The target was a NIPSNAP domain-containing protein from a Deltaproteobacteria bacterium, possibly just one domain of it. Its binding site combined a helical, largely hydrophobic surface with neighboring strands and loops.

Target sequence: MIFIAFASFPQAHLKEAATAFLSLKTLPPSIQRRGPYFKIEEGSEIEIITFYEFSADYNDKAKKFLESRYKSFADVPNFSVRIEPRMDMQEALLKLQIKQQ

Starting design, a 70-residue minibinder: SWAEILREKIKKILRKIIDKIFDDDDDDDDDDEEKRKLKIILVLLIFVIFEIVDDILIALEALEEEEEEQ

Backbone model:
């Protein structure tokens, strides 16, 4: 299982976002990060997608840790984040009762 | 741990760079789109650099633990 974090903040608050980013808690070794990946368009908020991979038995701890980690951005005006779970292929096949070949 | 101490020192350096980026041209930047784009680029580079440093420090700490157990 993975979590995908969809974050955004206004370009006008770029300094505050940069400062908050440096205050992020270090990820534990059990969580592997891919990204961040950015979408930057004139007149739009800066959008960031980050992937967090971990073993399935770490799911509840991983979510609580990531929620705590993103609280570093609480003082960034109009910052938003949602953390969504995604199944890997093996998990999806098991959910559909289809063995991975 | 030494990695945490080094990470905090790197954070301090990057924090000073951020402050410098935003303190030099407050009034002029409102009228110059190219300067605004440069600030975004510089901040994104800082994000990437810090994530790479964090990944390297975690990897080096893990290798050191393996060597100590031998």
């Amino acid at each position: 299982m993975i979590f995908i974090a969809f974050a955004s903040f206004p370009q006008a608050h770029l300094k505050e976002a940069a400062t908050a980013f440096l205050s992020l808690k270090t990820l534990p070794p059990s969580i592997q990060r891919r990204g961040p990946y950015f979408k930057i368009e004139e007149g739009s908020e800066i959008e960031i997608i980050t992937f967090y991979e971990f073993s399935a038995d770490y799911n509840d701890k991983a979510k609580k840790f990531l929620e705590s980690r993103y609280k570093s951005f609480a003082d960034v005006p109009n910052f938003s984040v949602r953390i969504e779970p995604r199944m890997d292929m093996q998990e999806a096949l098991l959910k559909l009762q289809i063995k991975q070949q | 741990s030494w990695a945490e101490i080094l990470r905090e020192k790197i954070k301090k350096i990057l924090r000073k760079i951020i402050d410098k980026i935003f303190d030099d041209d407050d009034d002029d930047d409102d009228d110059d789109e190219e300067k605004r784009k440069l600030k975004i680029i510089l901040v994104l580079l800082i994000f990437v650099i810090f994530e790479i440093v964090d990944d390297i420090l975690i990897a080096l700490e893990a290798l050191e633990e393996e060597e100590e157990e031998q």

All structures and changes in binding described here were computed, not measured.

The binder laid two helices across the site, covering the target's helical L14, A18, F21 and L22 and reaching its strand residues R33 and F38 and loop residues L24 and T26. Each mutant was compared with the template, the best design up to that point. Mutations always refer to the binder.

## Mutant 1: I40R+I58V

In the binder's second helix, I40 rested against target L14 and I40, and I58 against target T26. The pair was predicted to make the binder bind worse. No reliable complex emerged, so the new contacts were unknown. Arginine may have brought an unwelcome charge to a hydrophobic patch, although the shorter valine could also have contributed.

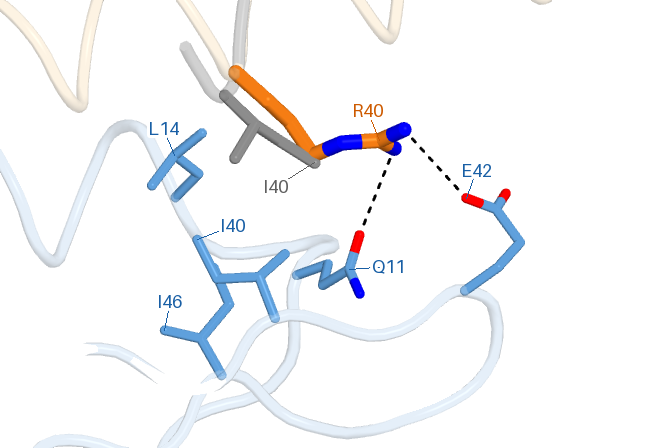
I40R beside target Q11, L14, I40, E42 and I46, with the old side chain gray, the new one orange and target residues blue. Dashes in these pictures mark polar contacts in a single prediction; the text counts only contacts that most of the models share.

## Mutant 2: R7L+F22L

In the first helix, R7 hydrogen-bonded to target T26 and the backbone of target L24, while F22 lay against target L14 and K15. The predicted affinity trailed the template's by a wide margin, and the binder found no convincing placement. Leucine's side chain cannot form hydrogen bonds and offers less surface than phenylalanine's, so both ends of this helix may have loosened.

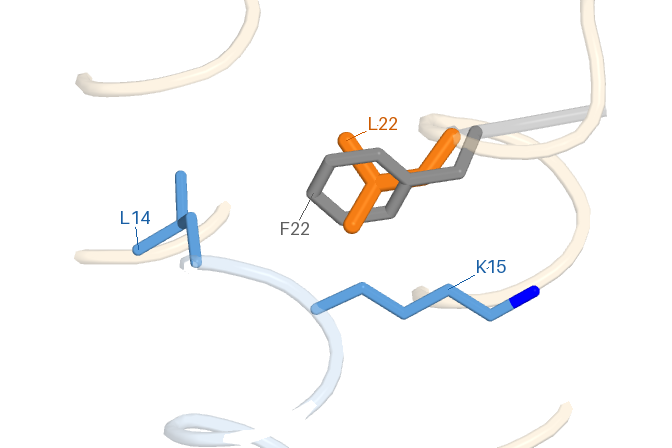
F22L with target L14 and K15.

## Mutant 3: V48I+F50I

In the second helix, V48 grazed target F38, and F50 sat against target F21 and L22. Here the mutations kept predicted binding about steady. I48 made no lasting contact, and I50 retained F21 but lost L22. An aromatic ring at position 50 was apparently dispensable in this setting. The template stayed unchanged.

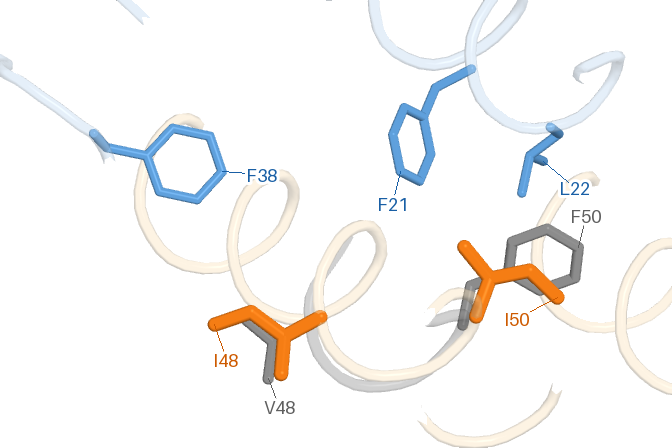
V48I+F50I with target F21, L22 and F38.

## Mutant 4: R36Q+L44I

R36, early in the second helix, hydrogen-bonded to target Q11, and L44 leaned on target F38 and I40. The mutant's computed affinity was higher than the template's. Q36 only brushed target Q11 and L14, while I44 kept leucine's partners. Elsewhere, binder I58 gained target P29, and binder R7 stopped packing against target T26 but kept its hydrogen bonds. A small shift in seating may have helped, though neither mutation could be credited alone. This became the template.

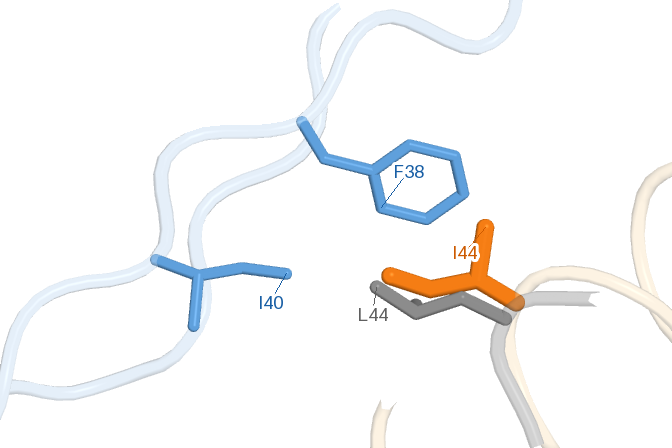
L44I with target F38 and I40.

## Mutant 5: L14Y+D55G

The binder's L14, in the first helix, touched target L22, and D55, in the second, formed a salt bridge with target R33. The predicted outcome was a loss of binding. Y14 still reached L22, but G55 had no stable partner, and binder E51 lost its backbone hydrogen bond to R33. Glycine removed a charge pair and tends to destabilize helices, making it a plausible culprit, though tyrosine was never tried separately.

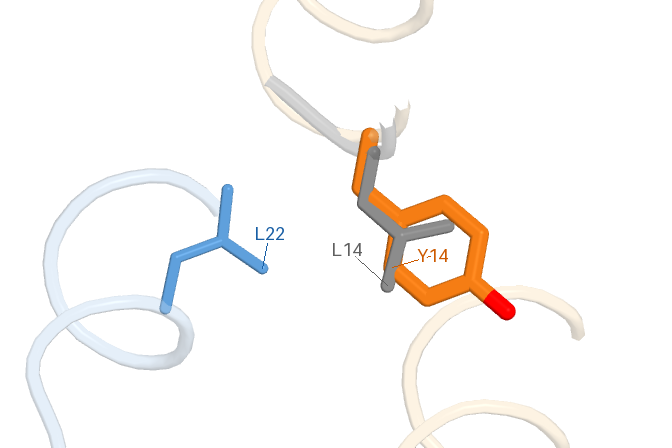
L14Y with target L22.

## Mutant 6: K39Y+I40P

K39 lightly touched target L14, while the binder's I40 nestled among target Q11, L14, I40 and I46. These mutations were predicted to make it bind far worse, and no dependable complex was obtained. Proline lacks the backbone NH that a helix needs and probably distorted this stretch. The bulky tyrosine's share was unknown.

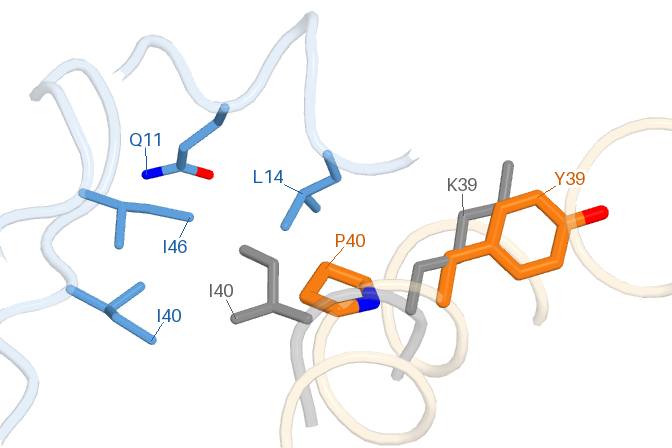
K39Y+I40P with target Q11, L14, I40 and I46.

## Mutant 7: R7V+Q36H

R7 hydrogen-bonded to the target loop at L24 and T26, whereas Q36 just skimmed target Q11 and L14. The expected affinity fell short of the template's. Neither new residue held a steady contact, and binder E51 lost a salt bridge with target R69. Together with R7L, this suggested that the loop needed a long hydrogen-bond donor, although both mutations had companions.

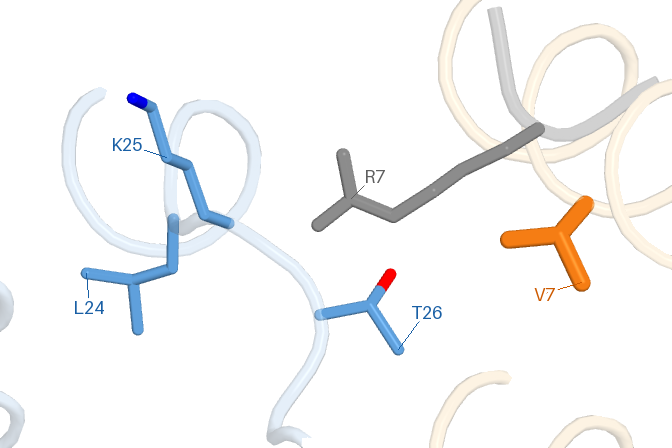
R7V with target L24, K25 and T26.

## Mutant 8: E51N

E51, in the second helix, packed against target F21 and R33, made a backbone hydrogen bond with R33, and formed salt bridges with target R33 and R69. Here the mutation raised predicted binding. N51 merely rested against R33, so the contacts did not explain the gain. Perhaps partly burying glutamate's charge had cost more than its salt bridges repaid. E51N joined R36Q+L44I in the template.

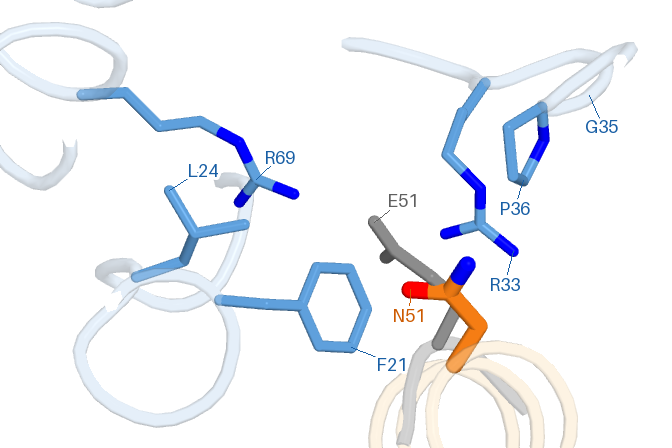
E51N with target F21, L24, R33, G35, P36 and R69.

## Mutant 9: I40A+F50M

The binder's I40 contacted target L14 and I40, and F50 covered target F21 and L22. The modelled affinity was much lower than the template's. A40 reached only L14, whereas M50 kept both partners. Alanine probably left the hydrophobic patch underfilled, consistent with the earlier losses involving position 40, but methionine's effect could not be separated.

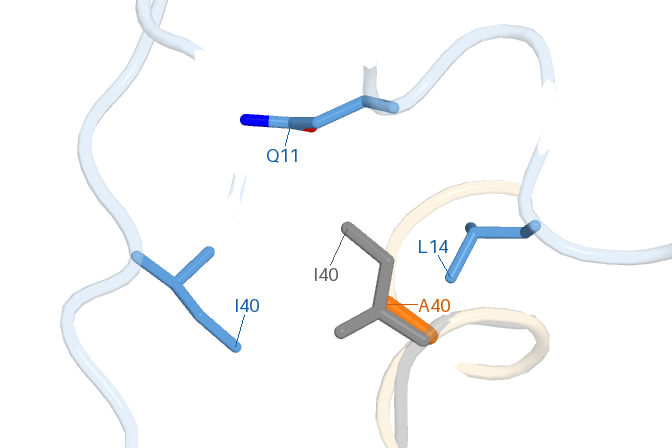
I40A with target Q11, L14 and I40.

## Mutant 10: K39M+F50I

K39 sat at the fringe of target L14, and F50 lay on target F21 and L22. The result was a large predicted loss of binding. Both new residues kept the same partners, leaving no obvious structural explanation. F50I had been tolerated in mutant 3, so suspicion fell on K39M, or on F50I behaving differently with another companion and a newer template.

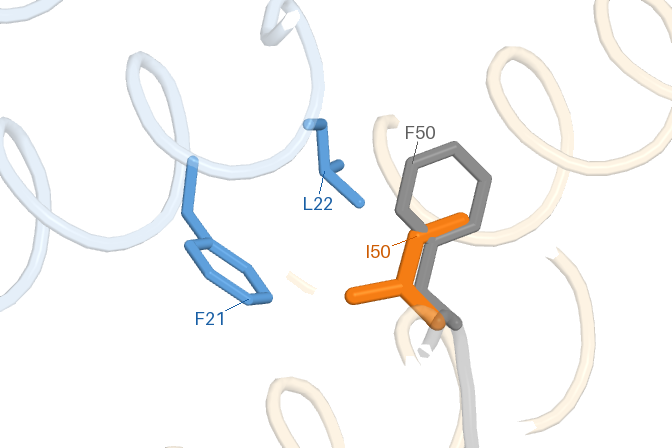
F50I with target F21 and L22.

## Mutant 11: F47L+F50L

F47, midway along the second helix, spanned target A18, F21 and F38, next to F50 on target F21 and L22. The pair made the binder bind worse in the prediction. L47 kept only F21, and L50 only L22. Binder K11, I44 and I58 also lost their packing with target L22, I40 and T26, respectively. Shrinking two central side chains at once probably disturbed the fit more widely.

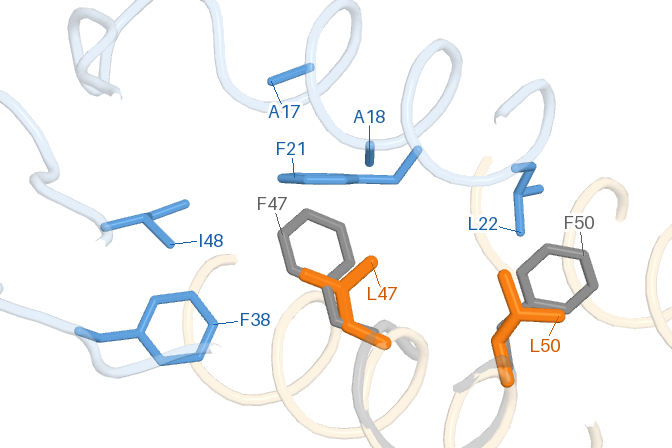
F47L+F50L with target A17, A18, F21, L22, F38 and I48.

## Mutant 12: I18W

I18, in the first helix, fitted against target A18 and L22. The affinity predicted with tryptophan lagged far behind the template's, and the complex could not be modelled with confidence. This single mutation was clearly responsible. The large indole ring probably had no room between the closely packed helices.

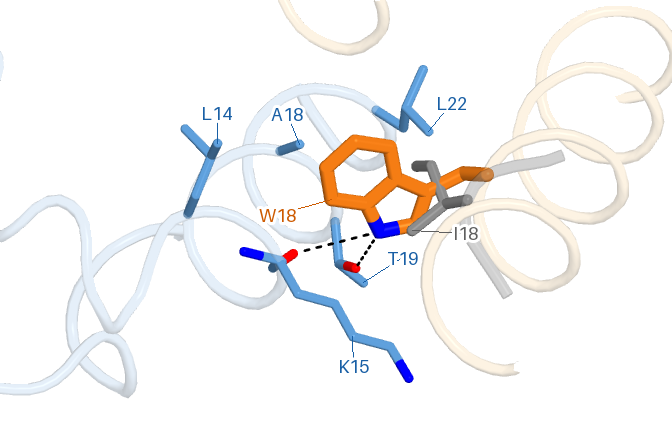
I18W with target L14, K15, A18, T19 and L22.

## Mutant 13: I46L+N51F

The binder's I46, in the second helix, glanced off target F21 and L22, and N51 rested on target R33. Here the mutations lowered predicted binding. L46 grazed only F21, while F51 spread over target F21, R33 and P36, and binder D54 gained target T26. The added contact brought no net benefit, possibly because a large nonpolar ring suited the charged surroundings of R33 poorly.

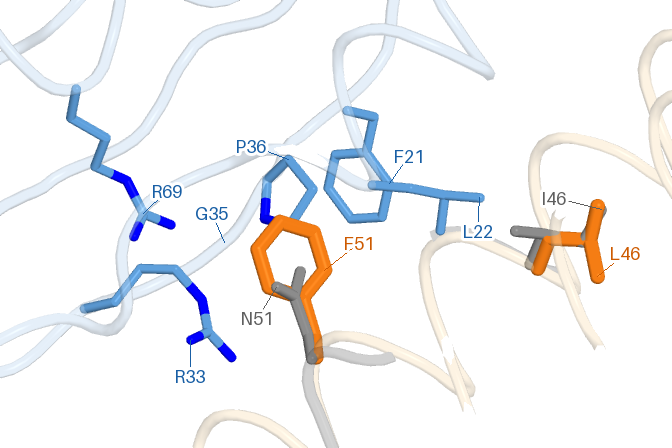
I46L+N51F with target F21, L22, R33, G35, P36 and R69.

## Mutant 14: F50Y

F50 bridged target F21 and L22. With tyrosine, the computed affinity was about the same as the template's. Y50 kept F21 but not L22, binder R7 lost its hydrogen bond to target T26, and binder R15 came away from target T19. The position seemed able to accommodate a hydroxyl without profiting from it, and the template kept phenylalanine.

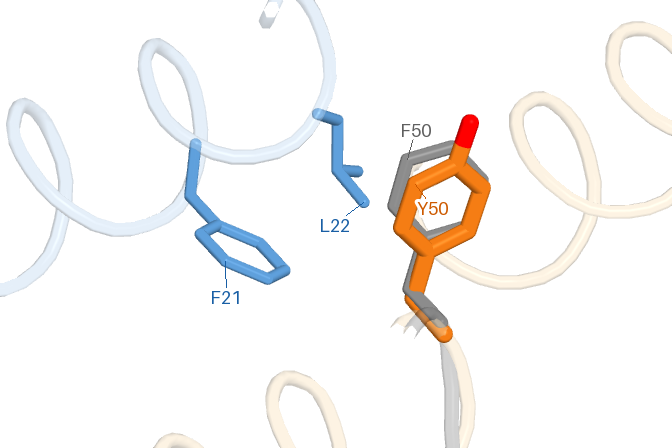
F50Y with target F21 and L22.

## Mutant 15: K11R+F47M

K11, in the first helix, lay against target L22, and F47 touched target A18, F21 and F38. The predicted outcome was a gain in binding. R11 kept its packing and added a hydrogen bond to the L22 backbone, while M47 retained F21 and F38. Binder D19 gained a salt bridge with target K15, though binder I44 lost target I40. The new polar links may have helped, and flexible methionine reached F38 where leucine had not. Neither mutation was isolated, and both entered the template.

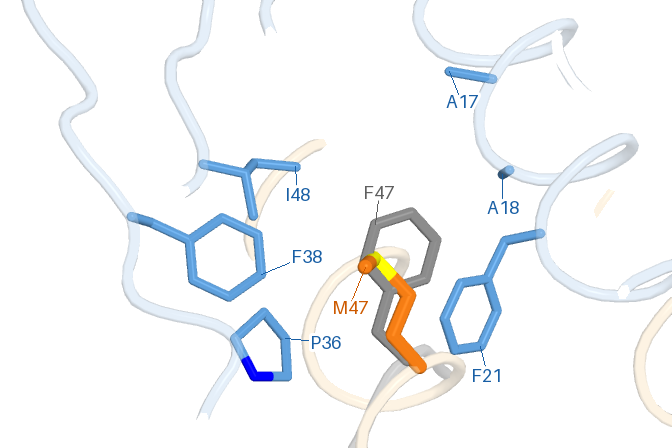
F47M with target A17, A18, F21, P36, F38 and I48.

## Mutant 16: R11N+N51F

R11 both packed against target L22 and hydrogen-bonded to its backbone, while N51 touched target R33. This mutant was predicted to bind worse. N11 kept the hydrogen bond but lost the packing, and F51 again covered target F21, R33 and P36. Binder R15, F50 and I58 picked up target L22, L24 and L27, respectively, but the salt bridge from binder D19 to target K15 disappeared. Asparagine's short reach, a poorly suited ring at 51, or both may have outweighed the new contacts.

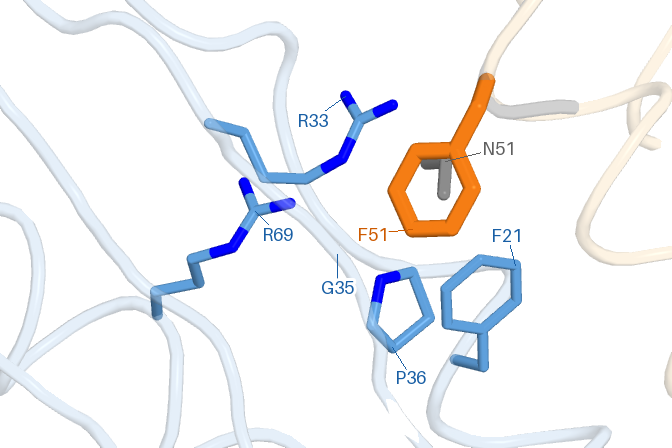
N51F with target F21, R33, G35, P36 and R69.

## Mutant 17: I46K+D54E

In the second helix, I46 made slight contact with target L22, and D54 with target T26. The expected affinity was far below the template's, with no trustworthy complex to inspect. Lysine may have placed a charge too near the hydrophobic center or upset the binder's own packing. D54E was chemically milder but could not be ruled out.

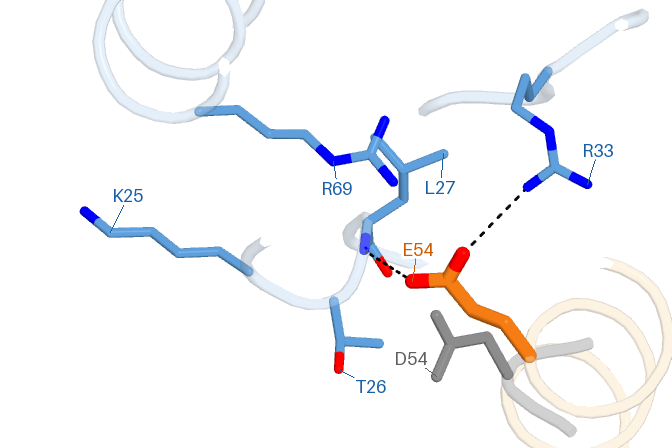
D54E with target K25, T26, L27, R33 and R69.

## The final design

The best design was mutant 15, carrying K11R+R36Q+L44I+F47M+E51N. It was predicted to bind far better than the starting design, and its interface was modelled with confidence.

Final sequence: SWAEILREKIRKILRKIIDKIFDDDDDDDDDDEEKQKLKIILVILIMVIFNIVDDILIALEALEEEEEEQ

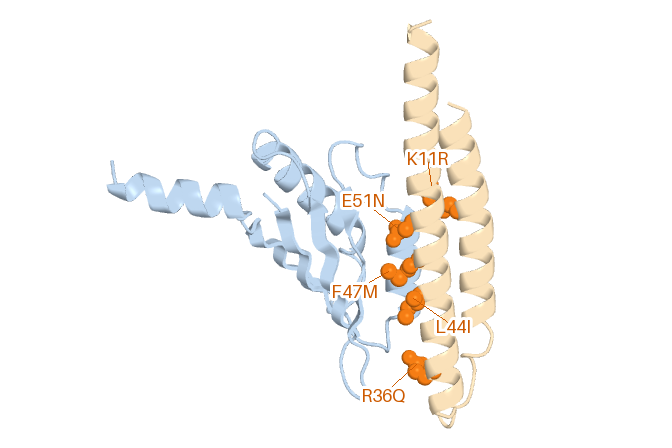
The whole final complex, with the target pale blue, the binder pale orange and side chains that differ from the start as orange spheres.

## What the target wanted

The predictions favored a well-fitted hydrophobic center. Binder L14, I18, F22 and V43 covered the target helix bearing L14, A18 and L22, while binder I40 filled the patch at target L14, I40 and I46. Binder I44 and M47 met target F38, and M47 and F50 met target F21. Isoleucine was preferred at 18 and 40, whereas position 50 also tolerated tyrosine and, in one setting, isoleucine.

Around that center, the models favored long hydrogen-bond donors at binder 7 and 11 for the target's L22, L24 and T26, and acidic residues at 19 and 55 for its K15 and R33. At 51, neutral asparagine was preferred over glutamate despite making fewer contacts.

The predictions argued most directly against tryptophan at 18. On evidence from paired mutations, they also discouraged arginine, proline or alanine at 40, short nonpolar residues at 7, replacing K39, lysine at 46, leucines at both 47 and 50, phenylalanine at 51 and glycine at 55.